Q: The target is a zinc ribbon domain-containing protein from Micromonospora, and the binder is an 83-residue minibinder.

Target sequence: MLRTLLWCGPCDLPMHPNPSRGQRTYKCGQGCRRGALPAEAVEAVTWTAAERRATLAAIRPPYRKSVLEQLLARVVVNSEAPDDLRFIWRT

Starting design: MPKIKATLYDKKDNELFSKEKEIEFKNVLHFQILSEGKYEVLFMLRREGDKFSGKIIKKSDENISYLDVEIFDNGKIHRVRVQ

Structure prediction before any mutation:
């Protein structure tokens, strides 16, 4: 869902999908030791922020990525906490 | 309560599907319309005062050409073509 949007703040690099032992995660691609972020958690926080930013009606899960790409330029990860995010909105 | 009616048209101006829903929004709406078995459209509307604009974000079928959107708000009807 957040591929192309999720960004490691400290490293200033994209974060990538990284499936690990039955759990989807996002990891910084350049040795950042912040570890893997749980994908569902960071995605839920991001969707909640999108719901505060715009009115979202009848959006089914597979279409959520398209909505986020319209609303956001980046989602910047500040720490290992999946809710410690900075949102950079498109105007 | 504000209401939005969206009508889908093909390239030959035939009506494909219409959906109406009570929706209130301030500045930006993303709305997905699903017709059973055939048509899925995600579109957005932007409101700037009494001016409305919009665009199709994603559609399931190339035959979907545009939407005519009617926004019923405070006894007024605003009309926007969305492509």
């Amino acid at each position: 869902m957040l591929r192309t949007l999720l960004w490691c703040g400290p490293c200033d690099l994209p974060m990538h999908p990284n499936p690990s032992r039955g759990q989807r995660t996002y990891k910084c691609g350049q040795g950042c030791r912040r570890g893997a972020l749980p994908a569902e958690a960071v995605e839920a926080v991001t969707w909640t922020a999108a719901e505060r930013r715009a009115t979202l009606a009848a959006i089914r899960p597979p279409y959520r990525k398209s909505v986020l790409e319209q609303l956001l330029a980046r989602v910047v990860v500040n720490s290992e906490a999946p809710d410690d995010l900075r949102f950079i909105w498109r105007t | 309560m504000p209401k939005i009616k969206a009508t889908l048209y093909d390239k030959k101006d035939n009506e494909l599907f219409s959906k109406e829903k009570e929706i209130e929004f301030k500045n930006v709406l993303h709305f997905q319309i699903l017709s059973e078995g055939k048509y899925e459209v995600l579109f957005m509307l932007r409101r700037e005062g009494d001016k409305f604009s919009g665009k199709i974000i994603k559609k399931s079928d190339e035959n979907i050409s545009y939407l005519d959107v009617e926004i019923f708000d405070n006894g007024k009807i605003h009309r926007v073509r969305v492509q």

How does the binder sit?

A: The structures and effects described here are a model's predictions, plausible but untested. The binder's third strand pairs with a target strand: Val28, His30 and Gln32 form backbone hydrogen bonds to the target's Thr55 and Ala57. From neighbouring strands, the binder's Glu40, Leu42, Ile57 and Lys58 meet a target helix carrying Tyr63, Ser66, Val67 and Gln70. This design is the initial template, meaning the best so far, on which each variant is built.

Q: What does alanine in place of the binder's Glu24 do?

A: Predicted affinity is essentially unchanged. Either residue at this loop position only grazes the target's Thr55.

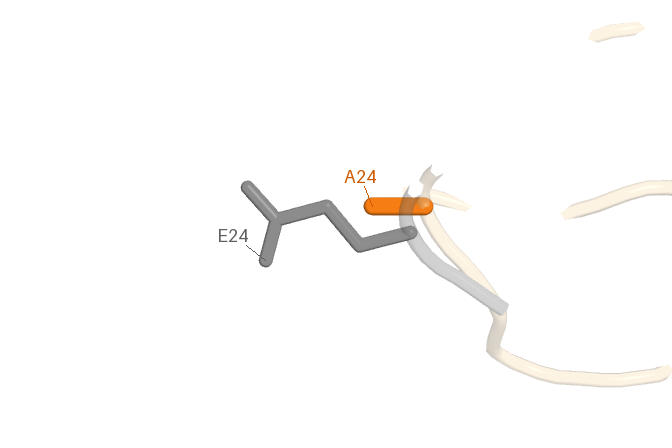
Alanine in place of Glu24, with the old side chain gray, the new one orange, and no target residue (blue in these close-ups) near enough to draw. Only one of the repeated predictions is pictured each time, with dashes for its possible hydrogen bonds; the discussion ignores those that don't recur across predictions.

Q: And tyrosine in place of Leu29, with histidine in place of Ile57?

A: Predicted affinity decreases. Leu29, on the pairing strand, rests against the target's Thr55; tyrosine bonds to that residue's backbone and reaches the target's Thr91. His57 keeps the target's Gln70 but loses Ser66. The binder shifts, and either change could be responsible.

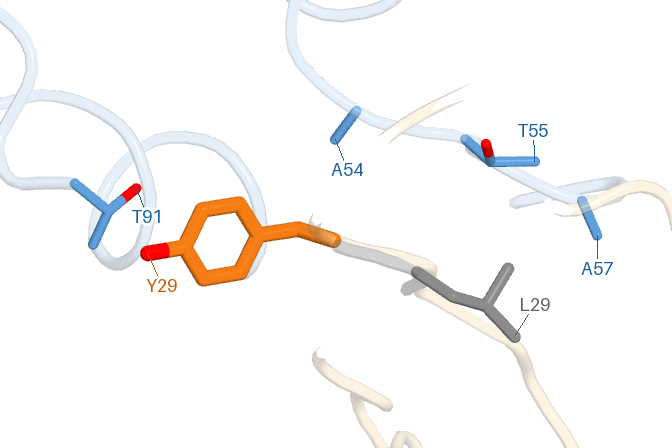
Tyrosine in place of Leu29, with the target's Ala54, Thr55, Ala57 and Thr91.

Q: What about lysine in place of Phe25 and asparagine in place of Phe31?

A: Predicted affinity decreases sharply, and no reliable binding arrangement emerges. In the template, these rings lie against the target's Thr55 and Ala57 respectively. Polar replacements may sacrifice that packing or unsettle the binder's fold.

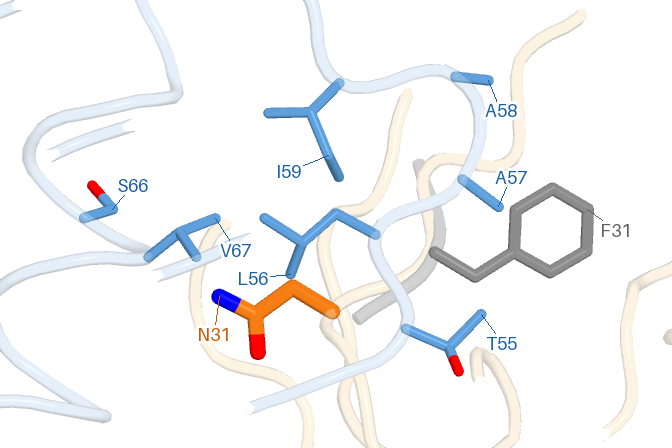
Asparagine in place of Phe31, overlaid on the template's pose near the target's Leu56, Ala57 and Ala58.

Q: Phenylalanine in place of His30?

A: This brings a large increase in predicted affinity and becomes the template. Histidine already sits against the target's Leu56, Val67 and Leu71, where strand meets helix. Phenylalanine keeps those contacts and both backbone pairings, and adds the target's Ala54 and Gln70. A nonpolar ring probably suits this greasy patch better than histidine, whose nitrogens are costly to shield from water.

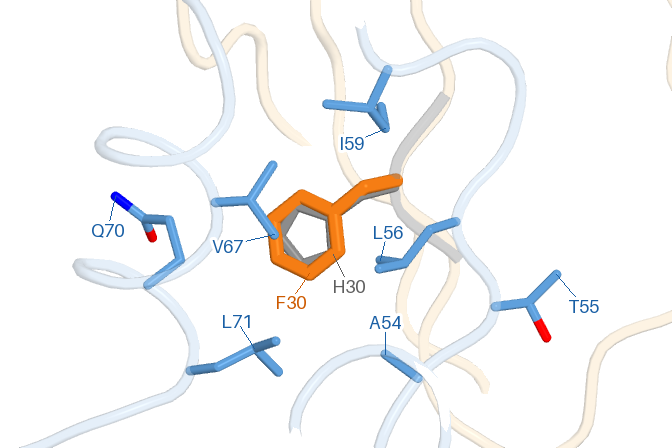
Phenylalanine in place of His30, among the target's Ala54, Leu56, Val67, Gln70 and Leu71.

Q: How about threonine in place of Gln32 and isoleucine in place of Lys58?

A: Predicted affinity increases, and both changes enter the template. Thr32 keeps its contacts with the target's Ala57 and Tyr63, but trades Ile59 and Arg60 for packing and a hydrogen bond at the target's Ala58. Like lysine, Ile58 touches the target's Tyr63 and Ser66. Both new residues favor strands, and isoleucine offers an uncharged surface, but their contributions cannot be separated.

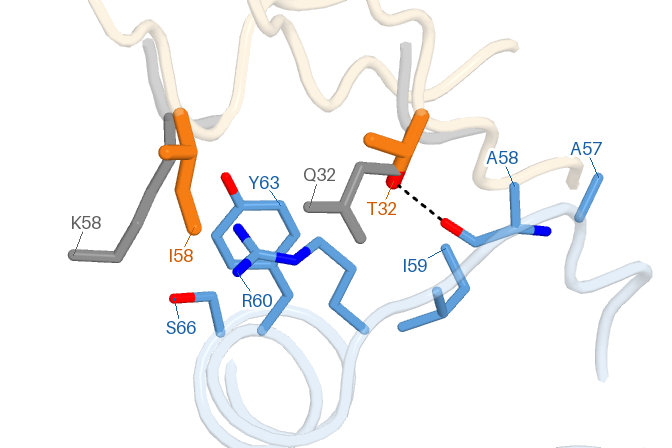
Threonine in place of Gln32 and isoleucine in place of Lys58, with the target's Ala57, Ala58, Arg60, Tyr63 and Ser66.

Q: Lysine in place of Glu36?

A: There is a steep decrease in predicted affinity, with no convincing placement of the binder. This loop glutamate has no persistent target contact, so contacts offer no explanation. Reversing its charge might be unfavorable near an arginine-rich target.

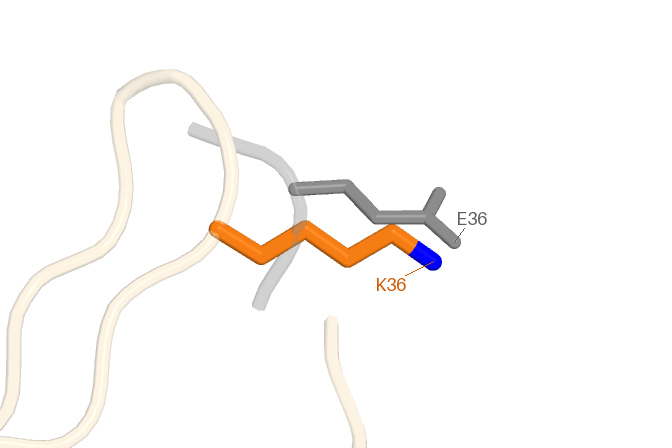
Lysine in place of Glu36, with no target residue in range.

Q: Lysine in place of Pro2, together with aspartate in place of Thr32?

A: Predicted affinity decreases. Position 2 stays clear of the target. Asp32 merely touches the target's Ala57, losing threonine's hydrogen bonds and its packing against the target's Ala58 and Tyr63, and the binder moves. Aspartate's poor fit in strands is a plausible cause, though the changes come together.

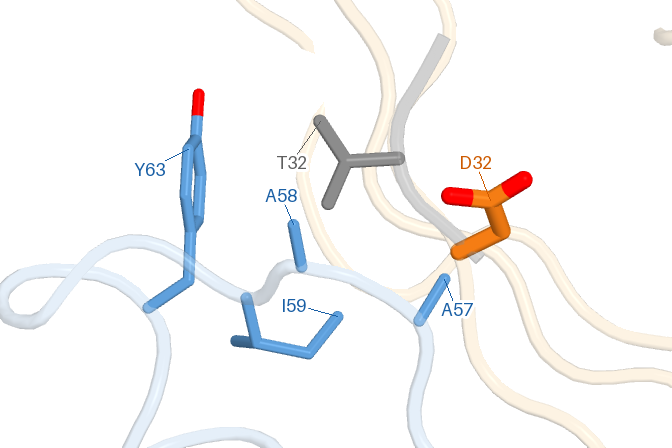
Aspartate in place of Thr32, with the target's Ala57, Ala58, Ile59 and Tyr63.

Q: Valine in place of Ile33 and glutamate in place of Asp68?

A: Predicted affinity holds level. Both are conservative changes on binder strands, without lasting target contact before or after.

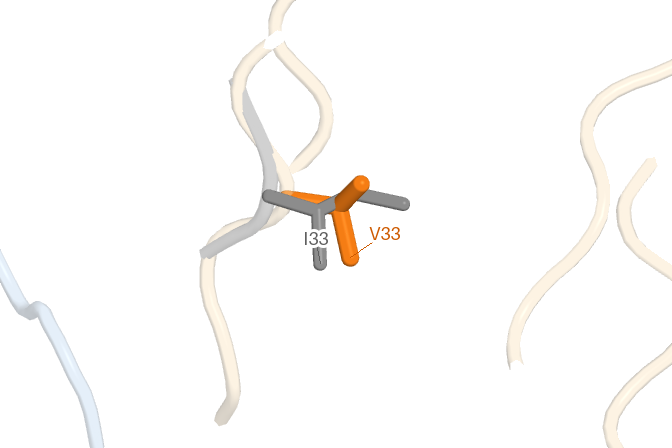
Valine in place of Ile33, with no target residue nearby.

Q: What if valine in place of Ile33 comes with aspartate in place of Glu20?

A: Predicted affinity is about the same. Position 20 remains off the interface, while Val33 now touches the target's Tyr63. The binder shifts, losing Val28's backbone bond to the target's Thr55, but its Glu24 and Lys26 bond there instead, perhaps compensating.

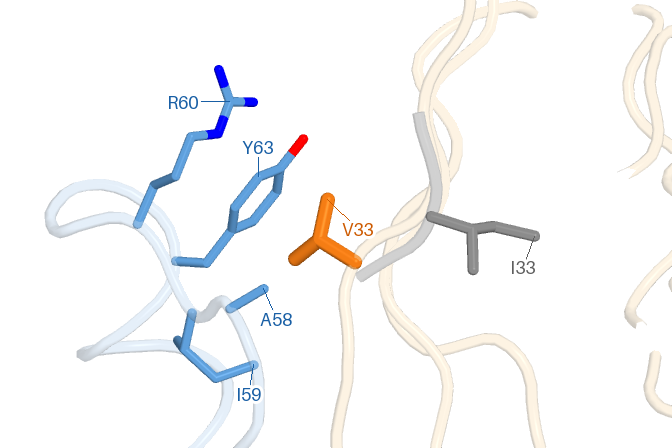
Valine in place of Ile33, near the target's Ala58, Ile59, Arg60 and Tyr63.

Q: Isoleucine in place of Pro2 and lysine in place of Ile58?

A: The pair decreases predicted affinity. Position 2 again makes no contact. The restored lysine still meets the target's Tyr63 and Ser66, but the binder's Glu40 loses its packing against the target's Arg60. This hints that isoleucine is preferable at 58, although losing the proline could also matter.

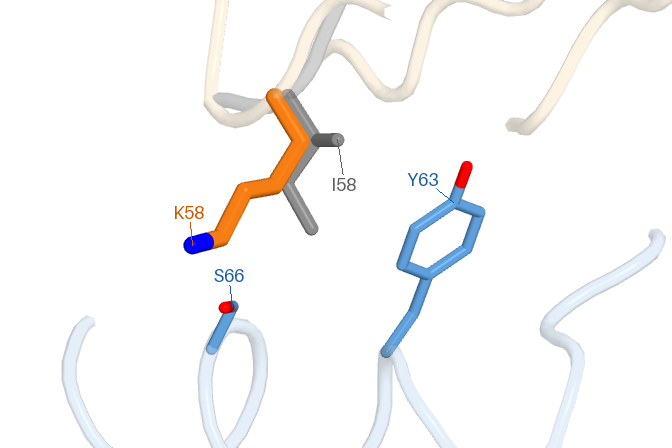
Lysine in place of Ile58, beside the target's Tyr63 and Ser66.

Q: And valine in place of Ile33 alone?

A: Predicted affinity barely moves. Neither side chain consistently reaches the target, so one carbon fewer seems immaterial.

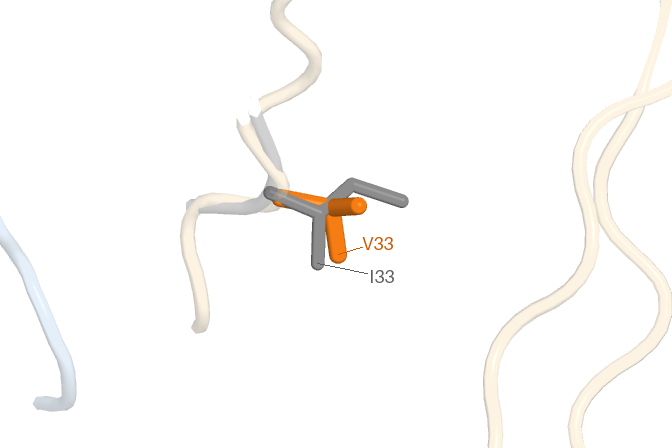
Valine in place of Ile33, with no target residue close enough to show.

Q: Lysine in place of Arg79?

A: No real difference in predicted affinity results. The change keeps a positive charge on a binder strand outside the interface.

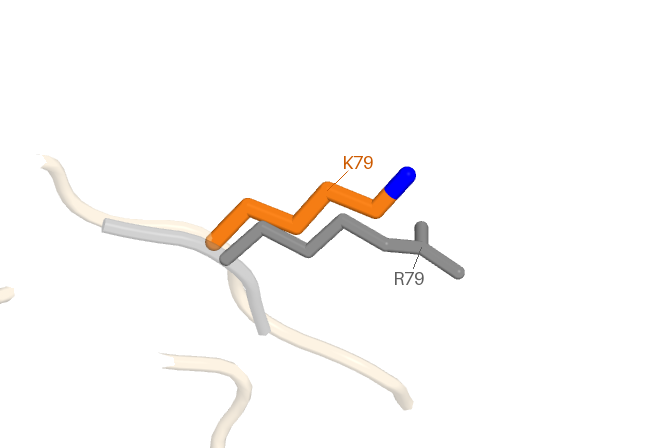
Lysine in place of Arg79, with no target residue in view.

Q: Phenylalanine in place of Leu29?

A: Predicted affinity decreases greatly. The ring leaves leucine's partner, the target's Thr55, for its Arg53, Ala54 and Leu71. The binder is displaced, and its Phe25 and Val28 lose contacts too. As with tyrosine, the bulk seems hard to accommodate in the template's arrangement.

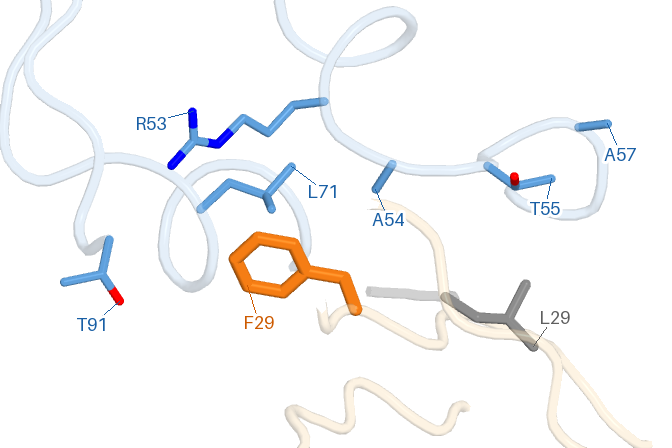
Phenylalanine in place of Leu29, with the target's Arg53, Ala54, Thr55 and Leu71.

Q: Proline in place of Leu29, plus valine in place of Ile58?

A: A large decrease in predicted affinity follows, and the binder's position becomes uncertain. Proline lacks a backbone NH and probably distorts the strand lying along the target's Thr55. Valine may also offer less surface to the target's Tyr63 and Ser66.

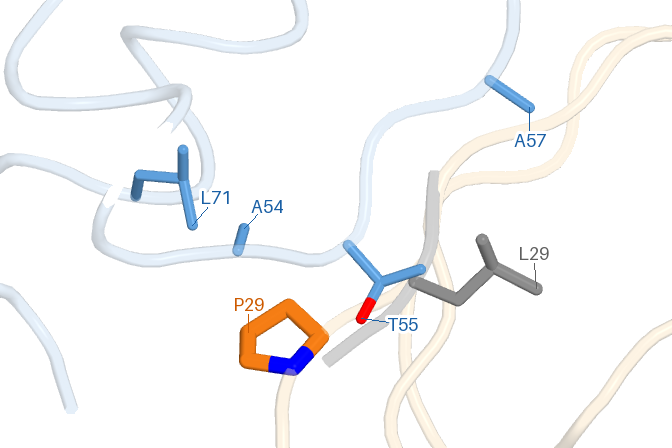
Proline in place of Leu29, with the target's Ala54, Thr55, Ala57 and Leu71.

Q: Valine in place of Leu29?

A: Predicted affinity decreases. Valine still touches the target's Thr55, but the binder's Phe25 no longer does, and its loop forms different hydrogen bonds. Since larger and smaller residues both fare worse, leucine's particular shape may matter.

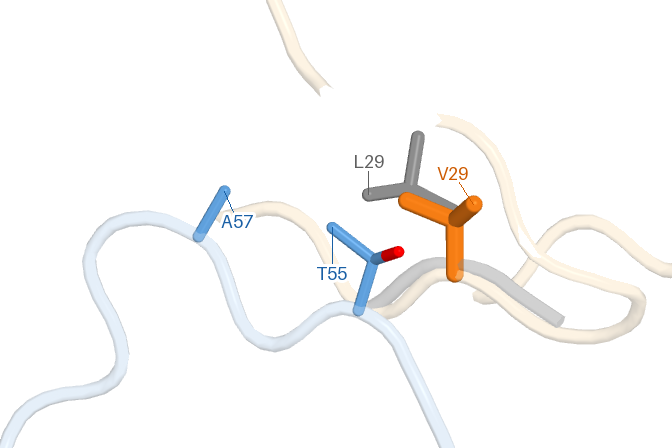
Valine in place of Leu29, beside the target's Thr55 and Ala57.

Q: Isoleucine in place of Leu16, with valine in place of Ile33?

A: Predicted affinity stays much as it is. Both strand positions remain hydrophobic, and neither engages the target.

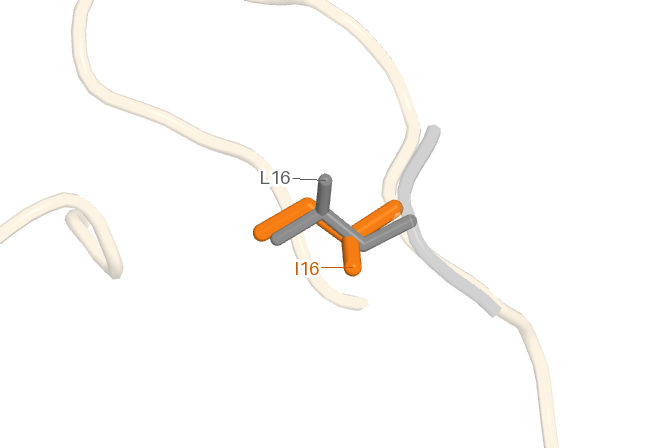
Isoleucine in place of Leu16, with no target residue within reach.

Q: Lysine in place of Leu42?

A: Predicted affinity decreases heavily, leaving no dependable model of the complex. Leucine, on the fourth strand, leans on the target's Tyr63. Lysine would probably bury a charge beside that ring and the target's nonpolar Ile59 and Val67.

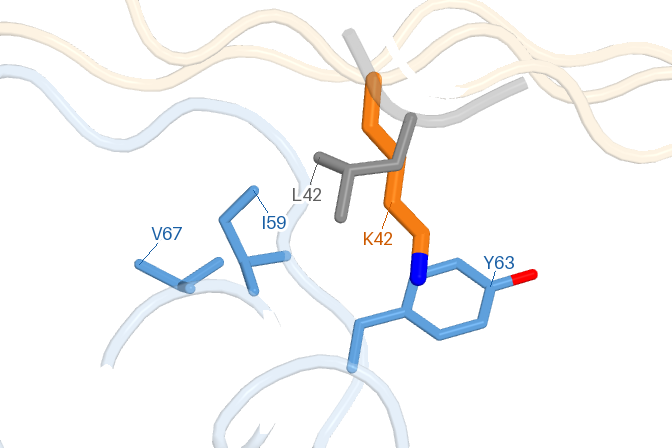
Lysine in place of Leu42, overlaid on the template's pose beside the target's Ile59, Tyr63 and Val67.

Q: Glutamine in place of Val28?

A: The decrease in predicted affinity is large. Valine nestles against the target's Ala54 and pairs with the backbone of its Thr55; glutamine does neither. The binder shifts, and Phe25, Leu29 and Phe30 also lose contacts. A compact, strand-favoring residue may help secure this end of the pairing.

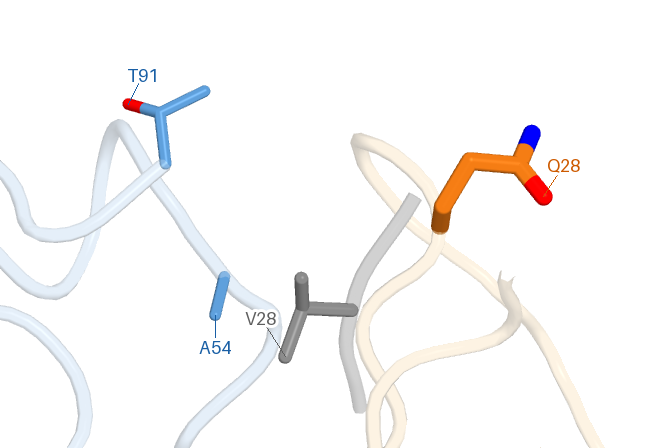
Glutamine in place of Val28, with the target's Ala54 and Thr91.

Q: Phenylalanine in place of Leu42?

A: Predicted affinity decreases. The ring keeps the target's Tyr63 and adds its Ile59 and Val67, but the binder's Ile57 and Ile58 lose the target's Gln70 and Ser66 respectively. The extra bulk may prop the sheet away from the helix.

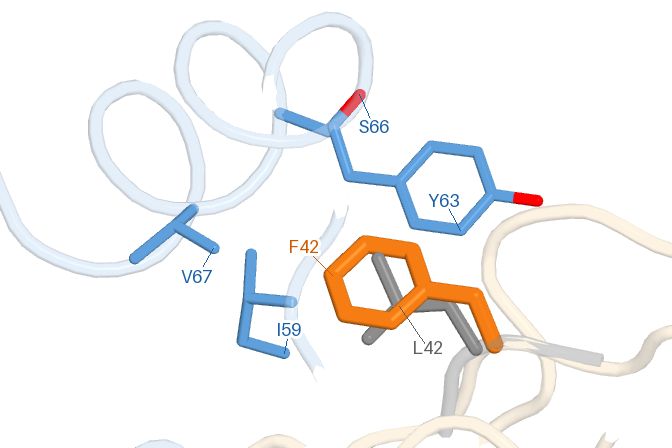
Phenylalanine in place of Leu42, with the target's Ile59, Tyr63, Ser66 and Val67.

Q: Which design is best overall?

A: The template with phenylalanine in place of His30, threonine in place of Gln32 and isoleucine in place of Lys58. Its predicted affinity is far above the starting design's, and its interface is modelled with confidence.

Its sequence: MPKIKATLYDKKDNELFSKEKEIEFKNVLFFTILSEGKYEVLFMLRREGDKFSGKIIIKSDENISYLDVEIFDNGKIHRVRVQ

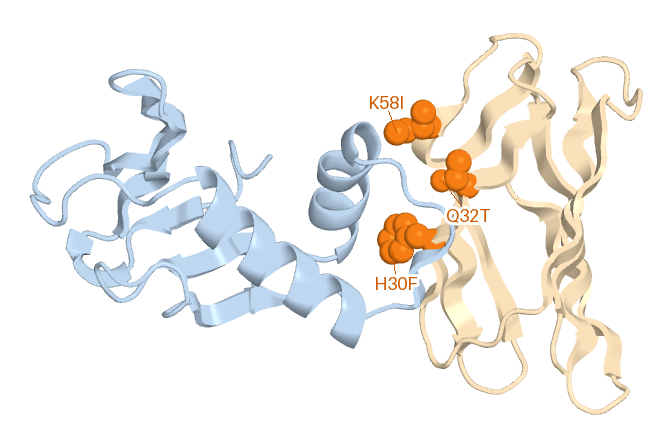
The whole final complex, with the target pale blue, the binder pale orange and the changed side chains as orange spheres.

Q: What does this target want from a binder?

A: The predictions favor a binder strand paired with the target's Thr55 and Ala57, presenting a nonpolar ring at position 30 to the target's Leu56, Val67 and Leu71. Around that ring they favor compact valine at 28, leucine at 29 and, less certainly, threonine at 32 and phenylalanines at 25 and 31.

Against the target's Tyr63, they favor moderately sized hydrophobic residues: leucine at binder position 42 and probably isoleucine at 58. The binder's Glu40, never varied, is modelled with a hydrogen bond to that tyrosine and a salt bridge to the target's Arg60.

They disfavor glutamine at binder position 28, rings, valine or proline at 29, lysine at 36, and lysine or phenylalanine at 42. Conservative changes away from the interface make little predicted difference.